Shaping a nanobody against a BrnT family toxin

The surface this nanobody covers on its target, a BrnT family toxin from Treponema, combines an exposed strand, the loop leading into it and a helix near the chain's end. Aromatic side chains lie among charged ones, and the strand offers its backbone for hydrogen bonding. Nothing here is measured: every structure and outcome is a prediction.

Target: MPKGELIIDGRFEWWSEKNEANIINHGYSFKEIEAVFDDPYFYEMYDRKHSDESQTRYFGLGCIADKFLALQVSFTEKERIHLITARDATPKEREKYYERLRKIYHKM

Starting nanobody: QVQLVESGGGLVQAGGSLRLSCAASGYTPGINTFGWFRQAPGKEREGVAAMFTRNGYTLYADSVKGRFTISRDKGKNTVYLQMDSLKPEDTATYYCAAEVTLEGGDWEWQWGQGTQVTVSS

Co-folded model of the target and the binder:
Amino acid sequence: MPKGELIIDGRFEWWSEKNEANIINHGYSFKEIEAVFDDPYFYEMYDRKHSDESQTRYFGLGCIADKFLALQVSFTEKERIHLITARDATPKEREKYYERLRKIYHKM
Amino acid sequence: QVQLVESGGGLVQAGGSLRLSCAASGYTPGINTFGWFRQAPGKEREGVAAMFTRNGYTLYADSVKGRFTISRDKGKNTVYLQMDSLKPEDTATYYCAAEVTLEGGDWEWQWGQGTQVTVSS
Repeated sequence: MPKGELIIDGRFEWWSEKNEANIINHGYSFKEIEAVFDDPYFYEMYDRKHSDESQTRYFGLGCIADKFLALQVSFTEKERIHLITARDATPKEREKYYERLRKIYHKM
Repeated sequence: QVQLVESGGGLVQAGGSLRLSCAASGYTPGINTFGWFRQAPGKEREGVAAMFTRNGYTLYADSVKGRFTISRDKGKNTVYLQMDSLKPEDTATYYCAAEVTLEGGDWEWQWGQGTQVTVSS
């Protein structure tokens, strides 16, 4: 699939055709989900299966809209955060997010 | 594998200050949180301070708020705990810890060996 134009928005970037596909497939534009990276409890993990010597890919779990909207995002990061996909977190992913948060607060 | 090495512990008079350092080395693909914990003799290990790596947000135990500060070197895997206005009840072994992501989205805390802080009256 052609990538289209590289869109740069502050510390974020994405290919325009990836953004269009994400709207069609998942219902989110990348612009509207940028705030998920401001969630203090944003939880990221290495995507070993999709990482190689040329790029490191991550999955992230976080919330926006005062924790009403839990999202899973896929991205790489060098100078900017390069958004690849963003979708609703699954119920299992949502439970992991809140379980982790509960355990952090319990330790404190 | 993350390796955590604490330093900076010692003996200090009440009201004094101490700065602990923690050097993190090794493979660290998914550190989401750095933390400082402490354990006094006969007590459970307790959290003291935490820092979330993505945005630098910090949390503190109520007993140390306003006296202790967690910080991190820009571009380095070194975490600090600045301890001011020390009290005898702060006497403990202090541990640096990192919350690492495991394959499958689980997590675990990895720990340093600890450094002793003793606050005398």

Numbering runs sequentially along each chain. Initially, the binding loop CDR1 meets the strand at target Glu44, CDR2 covers target Pro40 and Tyr41, and CDR3 spans target Arg48 to Arg100. Each mutant carries replacements in the template, the best nanobody so far.

The N55L, E99D, L102R, G105R mutant is predicted to bind better and becomes the template. In CDR2, Leu55 trades a hydrogen bond to target Asp39 for packing against target Asp38 and Pro40. In CDR3, Asp99 keeps the salt bridge to target Arg100, Arg102 gains a backbone bond to target Tyr46, and Arg105 pairs with target Glu93, despite the target's positive Arg87 nearby. Any of these may contribute.

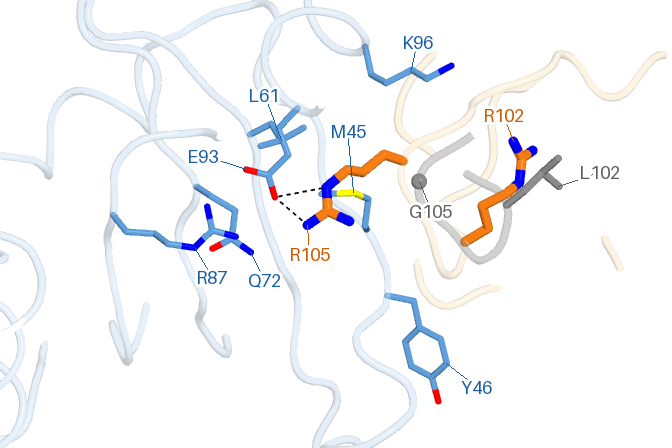
G105R and L102R near target Tyr46 and Glu93, with old side chains gray, new ones orange and target residues blue. The close-ups each come from a single predicted structure, whose polar contacts are dashed; the text goes by what most predictions agree on, which may be fewer bonds.

Against the target, the N32G, L55Y, T101Y, W109Y mutant is expected to perform far worse than the template. No reliable binding position emerges. Binder Asn32 and Thr101 both lie against the strand at target Glu44, so stripping one side chain and enlarging the other may spoil that fit.

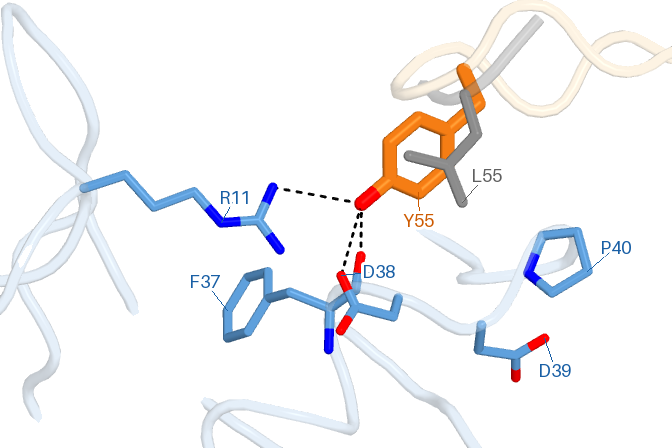
L55Y beside target Phe37, Asp38 and Pro40.

P29M with D99S sharply weakens predicted affinity and leaves the complex uncertain. Serine cannot reproduce the salt bridge from binder Asp99 to target Arg100, while methionine may loosen CDR1 where the rigid Pro29 rests on target Tyr46.

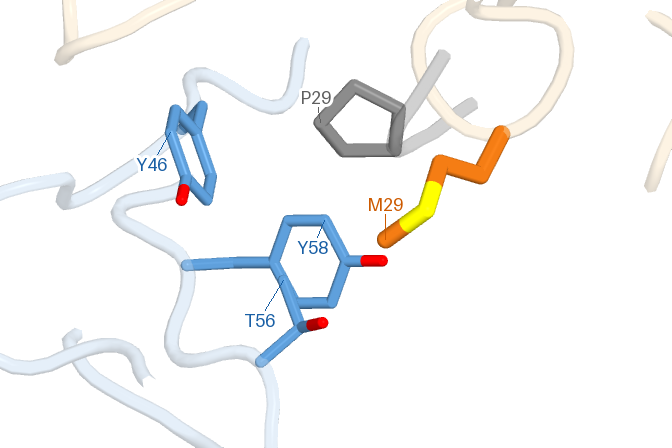
P29M overlaid on the template's pose, near target Tyr46 and Tyr58.

With P29L, L55Y, T101Y's neighbouring residues intact, and T101R and R105N introduced, modelled binding is far worse. The new contacts are unknown, but asparagine gives up the charge pairing with target Glu93, and binder Arg101 may crowd the strand where threonine fits.

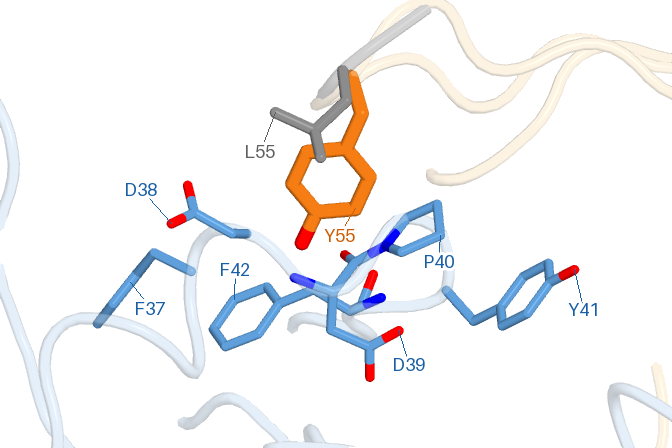
L55Y overlaid on the template's pose, near target Asp38 and Pro40.

The N32Q, L59S mutant is predicted to outperform the template, and both replacements carry forward. Binder Gln32 preserves the hydrogen bond to the backbone of target Glu44. In CDR2, Ser59 adds a hydrogen bond to target Tyr105, where leucine offers only packing, so a small polar group plausibly suits this spot.

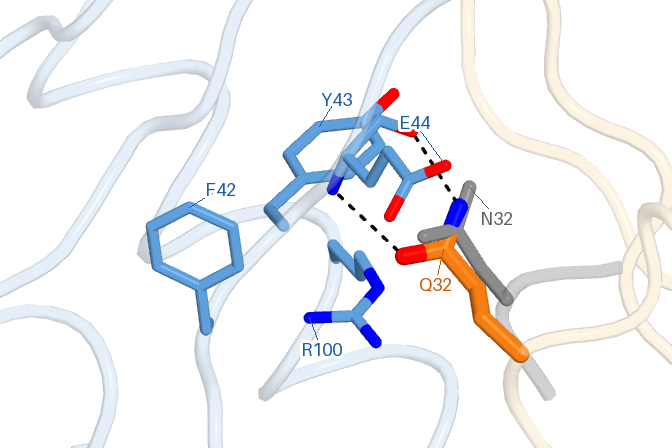
N32Q beside target Tyr43 and Glu44.

Together, R54T, L55V, R102Q and G104D greatly reduce computed affinity, with no dependable docking. Threonine forfeits the salt bridges from binder Arg54 to target Glu44 and Glu77. Replacing the flexible Gly104, whose backbone bonds to target Lys96, may also strain CDR3.

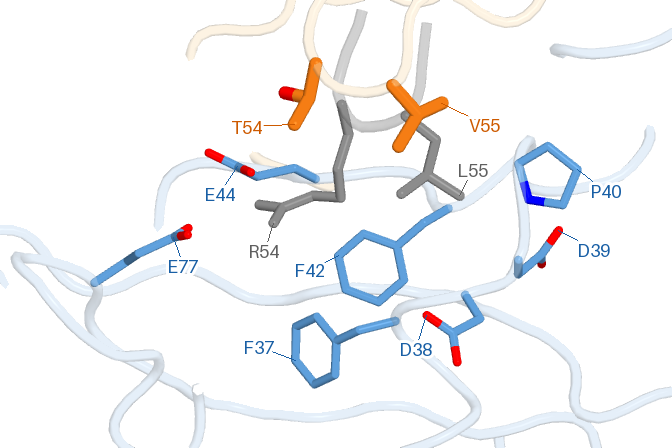
R54T and L55V overlaid on the template's pose, near target Asp38, Glu44 and Glu77.

The R54G, S59L, D99E, E103S mutant is expected to bind far worse, and its placement is unresolved. Binder Leu59 and Glu99 are tolerated in the starting design, so suspicion falls more on losing Arg54's salt bridges and the pairing of binder Glu103 with target Arg48.

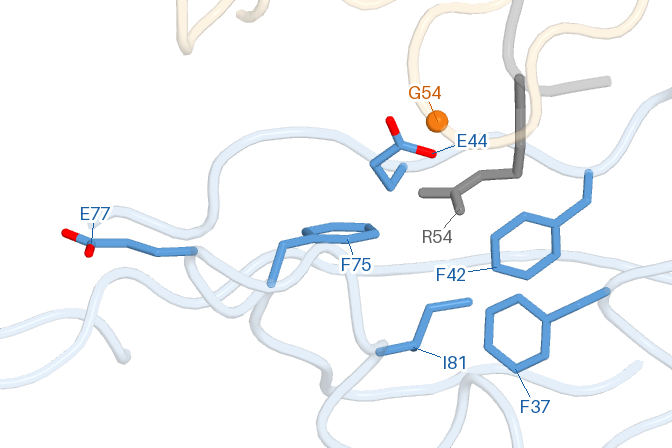
R54G beside target Glu44 and Glu77.

Against the target, the Q32W, Y57W, T101E mutant is predicted to fall far below the template. Without a trustworthy structure, the causes are guesses: tryptophans may crowd the target's strand and loop, and binder Glu101 may repel target Glu44, which threonine only grazes.

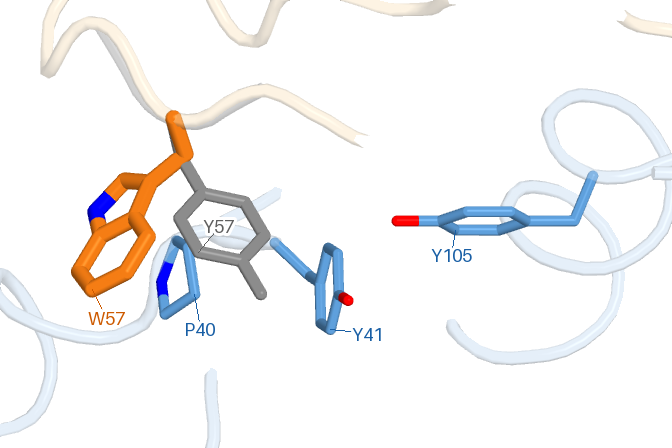
Y57W overlaid on the template's pose, near target Pro40 and Tyr41.

Combining T33D, F52Y, Y57F and D99S severely weakens modelled affinity, leaving no settled arrangement. Binder Thr33 and Asp99 both engage target Arg100, and moving the negative charge between them may disrupt that. Binder Tyr52 also brings a hydroxyl toward the greasy target Leu101 and Ile104.

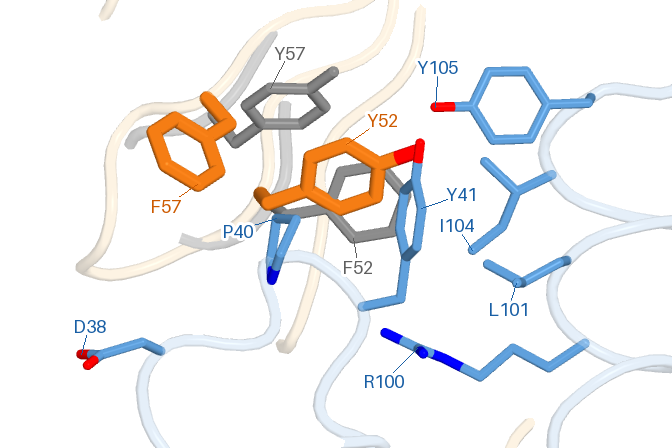
F52Y and Y57F overlaid on the template's pose, near target Tyr41 and Ile104.

With Q32K and R54Y, the nanobody is predicted to bind far worse and cannot be placed reliably. Binder Lys32 might seem a match for target Glu44, but it does not rescue a mutant lacking Arg54's salt bridges to that residue and target Glu77.

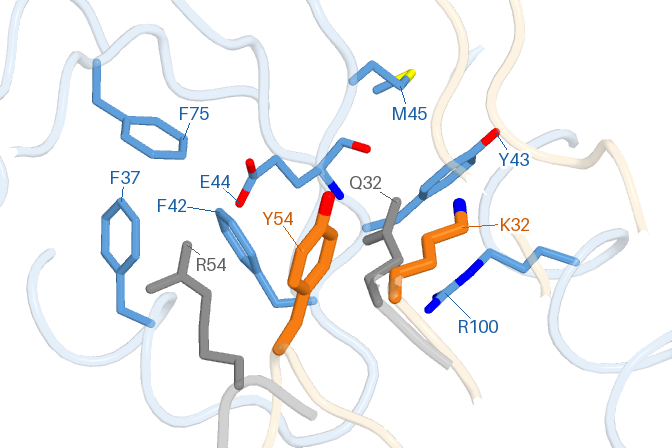
R54Y and Q32K overlaid on the template's pose, near target Phe42 and Glu44.

The Q32R, F52S, S59T, R105H mutant performs far worse than the template in the prediction, with no clear binding mode. Binder Phe52 spans target Tyr41 in the loop and target Leu101, Ile104 and Tyr105 in the helix. Serine probably leaves that hydrophobic space unfilled.

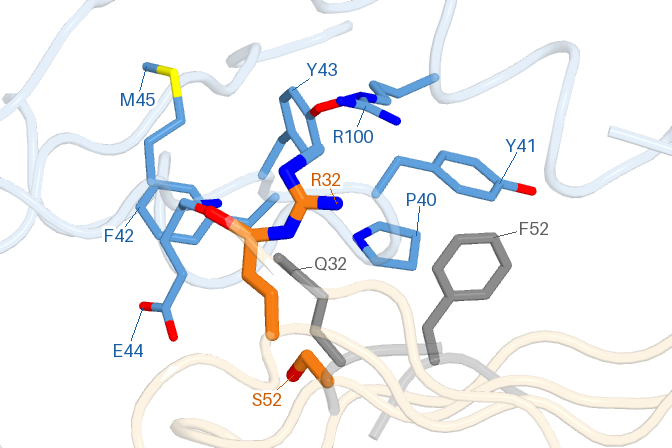
Q32R and F52S near target Tyr41 and Glu44.

The set Y57S, R105M, W107D, W109D lowers expected affinity steeply and yields no credible complex. It removes the binder's ring over target Pro40 and Tyr41, and swaps the CDR3 tryptophans around target Ile104 for charges that are probably costly to bury.

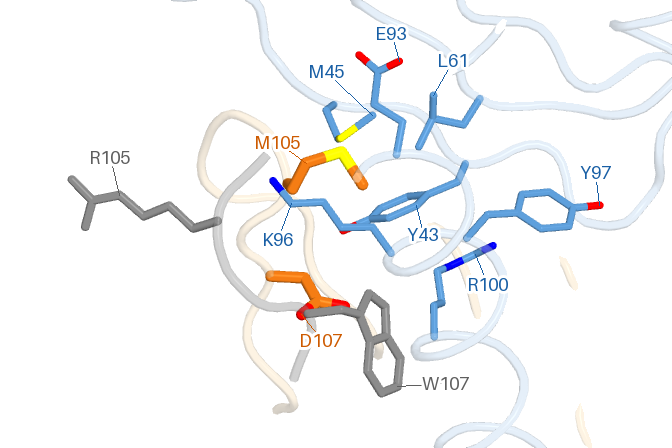
W107D and R105M overlaid on the template's pose, near target Tyr43 and Arg100.

The P29F, T33V, W107F mutant is predicted to bind better and takes over as template. Binder Pro29 has no steady contact by this stage, whereas Phe29 reaches target Tyr46 and Thr56. Binder Val33 loses threonine's hydrogen bond to target Arg100 but stays against target Ile104. Binder Phe107 leaves target Tyr43 yet still covers the helix. The added CDR1 packing may outweigh these losses.

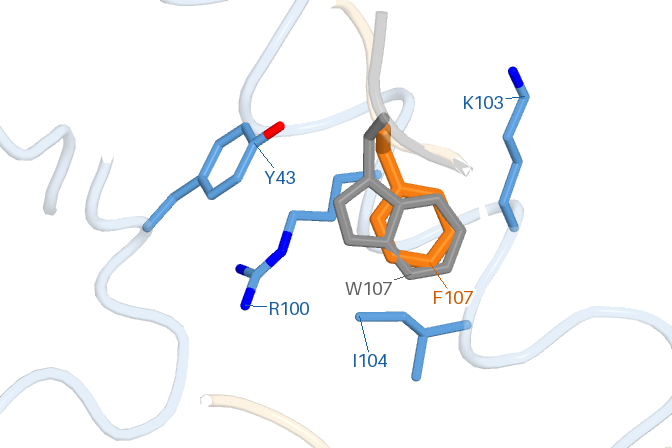
W107F beside target Arg100, Lys103 and Ile104.

Against the target, the R54T, L55F, S59D mutant is expected to perform worse than the template. Binder Thr54 makes no lasting contact in place of arginine's salt bridges, and Phe55 touches target Asp38 but loses target Pro40. Binder Asp59 keeps the hydrogen bond to target Tyr105, making it a less likely culprit.

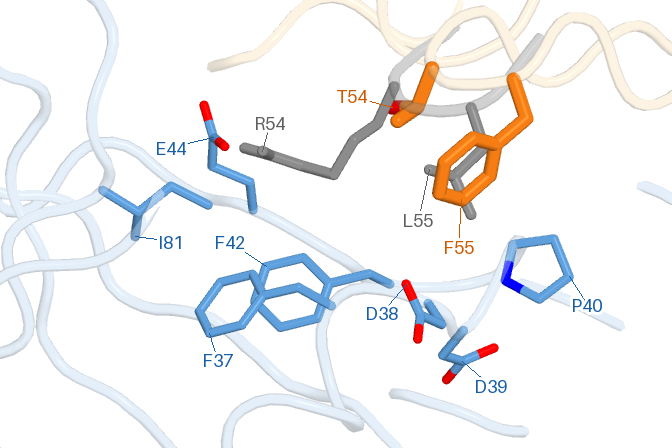
L55F and R54T near target Asp38, Pro40 and Glu44.

Introducing L55Y, Y57R, E103M and R105E greatly weakens predicted affinity. Binder Tyr55 shifts to hydrogen bonds with target Arg11 and Phe37, while binder Arg57 and Glu105 keep their predecessors' contacts. Binder Met103 still touches target Arg48 but loses the salt bridge. The contacts only partly explain so large a drop.

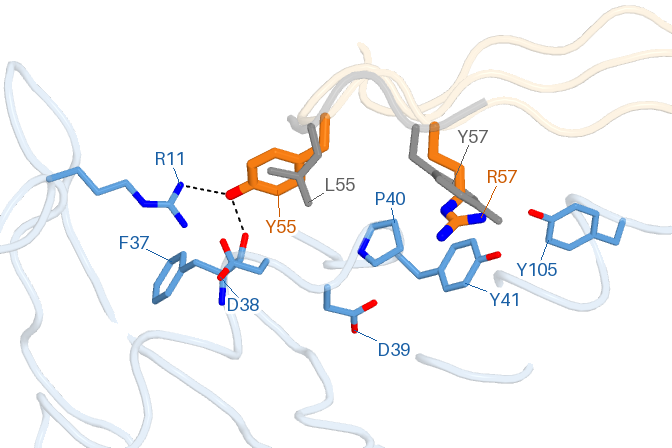
L55Y and Y57R near target Arg11, Phe37 and Tyr41.

The F29M, Q32R, F52I, F107D mutant is computed to bind far worse, with no convincing fit. It removes binder rings that rest on target Tyr46, Tyr41 and Ile104, probably eroding packing across strand, loop and helix at once.

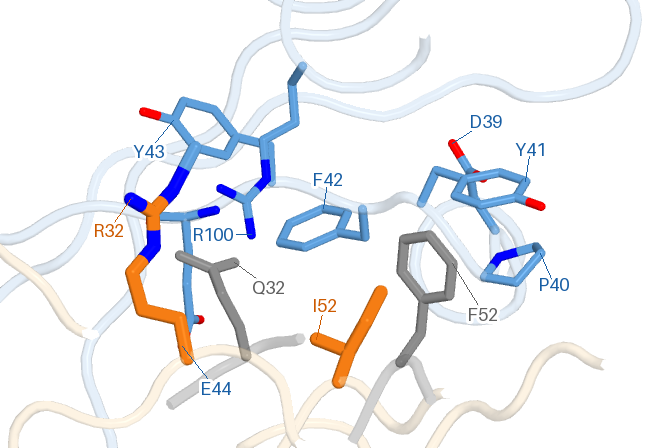
F52I and Q32R near target Pro40, Tyr41 and Glu44.

The F29A, Y57W, S59V mutant is predicted to perform worse than the template. Binder Ala29 no longer reaches target Tyr46 and Thr56, and Trp57 keeps target Pro40 but loses target Tyr41. Binder Val59 gains contact with target Met108, but has no hydroxyl to bond with target Tyr105.

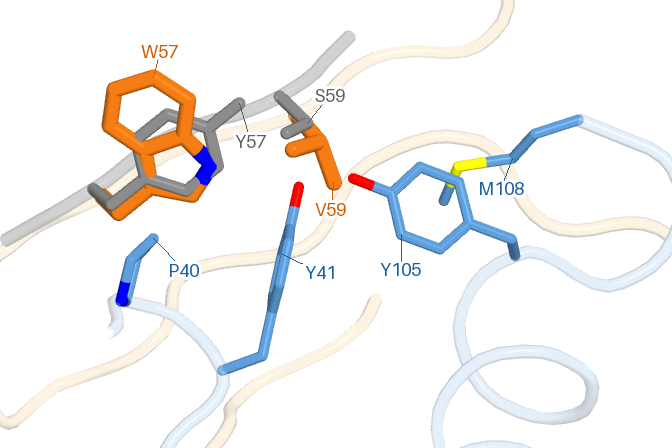
Y57W and S59V near target Pro40, Tyr105 and Met108.

The best design overall carries P29F, N32Q, T33V, N55L, L59S, E99D, L102R, G105R and W107F. It is predicted to bind far better than the start, with a confidently modelled interface.

Final nanobody: QVQLVESGGGLVQAGGSLRLSCAASGYTFGIQVFGWFRQAPGKEREGVAAMFTRLGYTSYADSVKGRFTISRDKGKNTVYLQMDSLKPEDTATYYCAADVTREGRDFEWQWGQGTQVTVSS

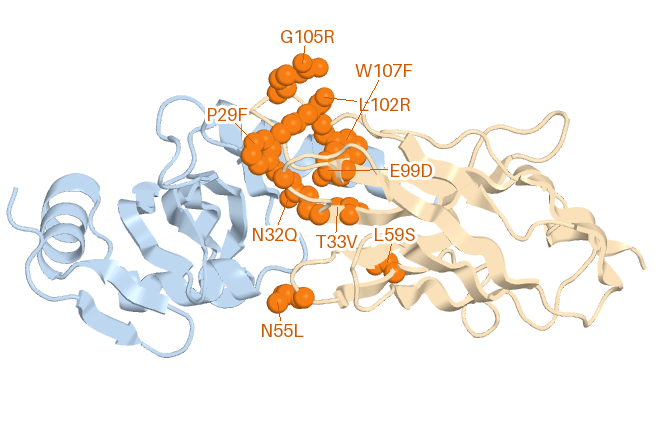
The final complex, with the target pale blue, the binder pale orange and side chains that differ from the start as orange spheres.

Because the replacements come in groups, lessons about single positions are inferences. The predictions favor a hydrophobic centre, with binder Val33, Phe52, Phe107 and Trp109 gathered around target Ile104. Binder Leu55 and Tyr57 extend that packing over target Pro40, and a ring at binder position 29 reaches target Tyr46.

Around this packing, they favor matched charges: binder Arg54 with target Glu44 and Glu77, binder Asp99 with target Arg100, and binder Glu103 with target Arg48. Neutral polar side chains suit binder positions 32 and 59, bonding to the target's Glu44 backbone and Tyr105. They disfavor mutants that remove those salt bridges, replace binder Phe52 or Tyr57, or give the binder tyrosine at 55, aspartate at 107, a larger residue at 101 or a positive charge at 32.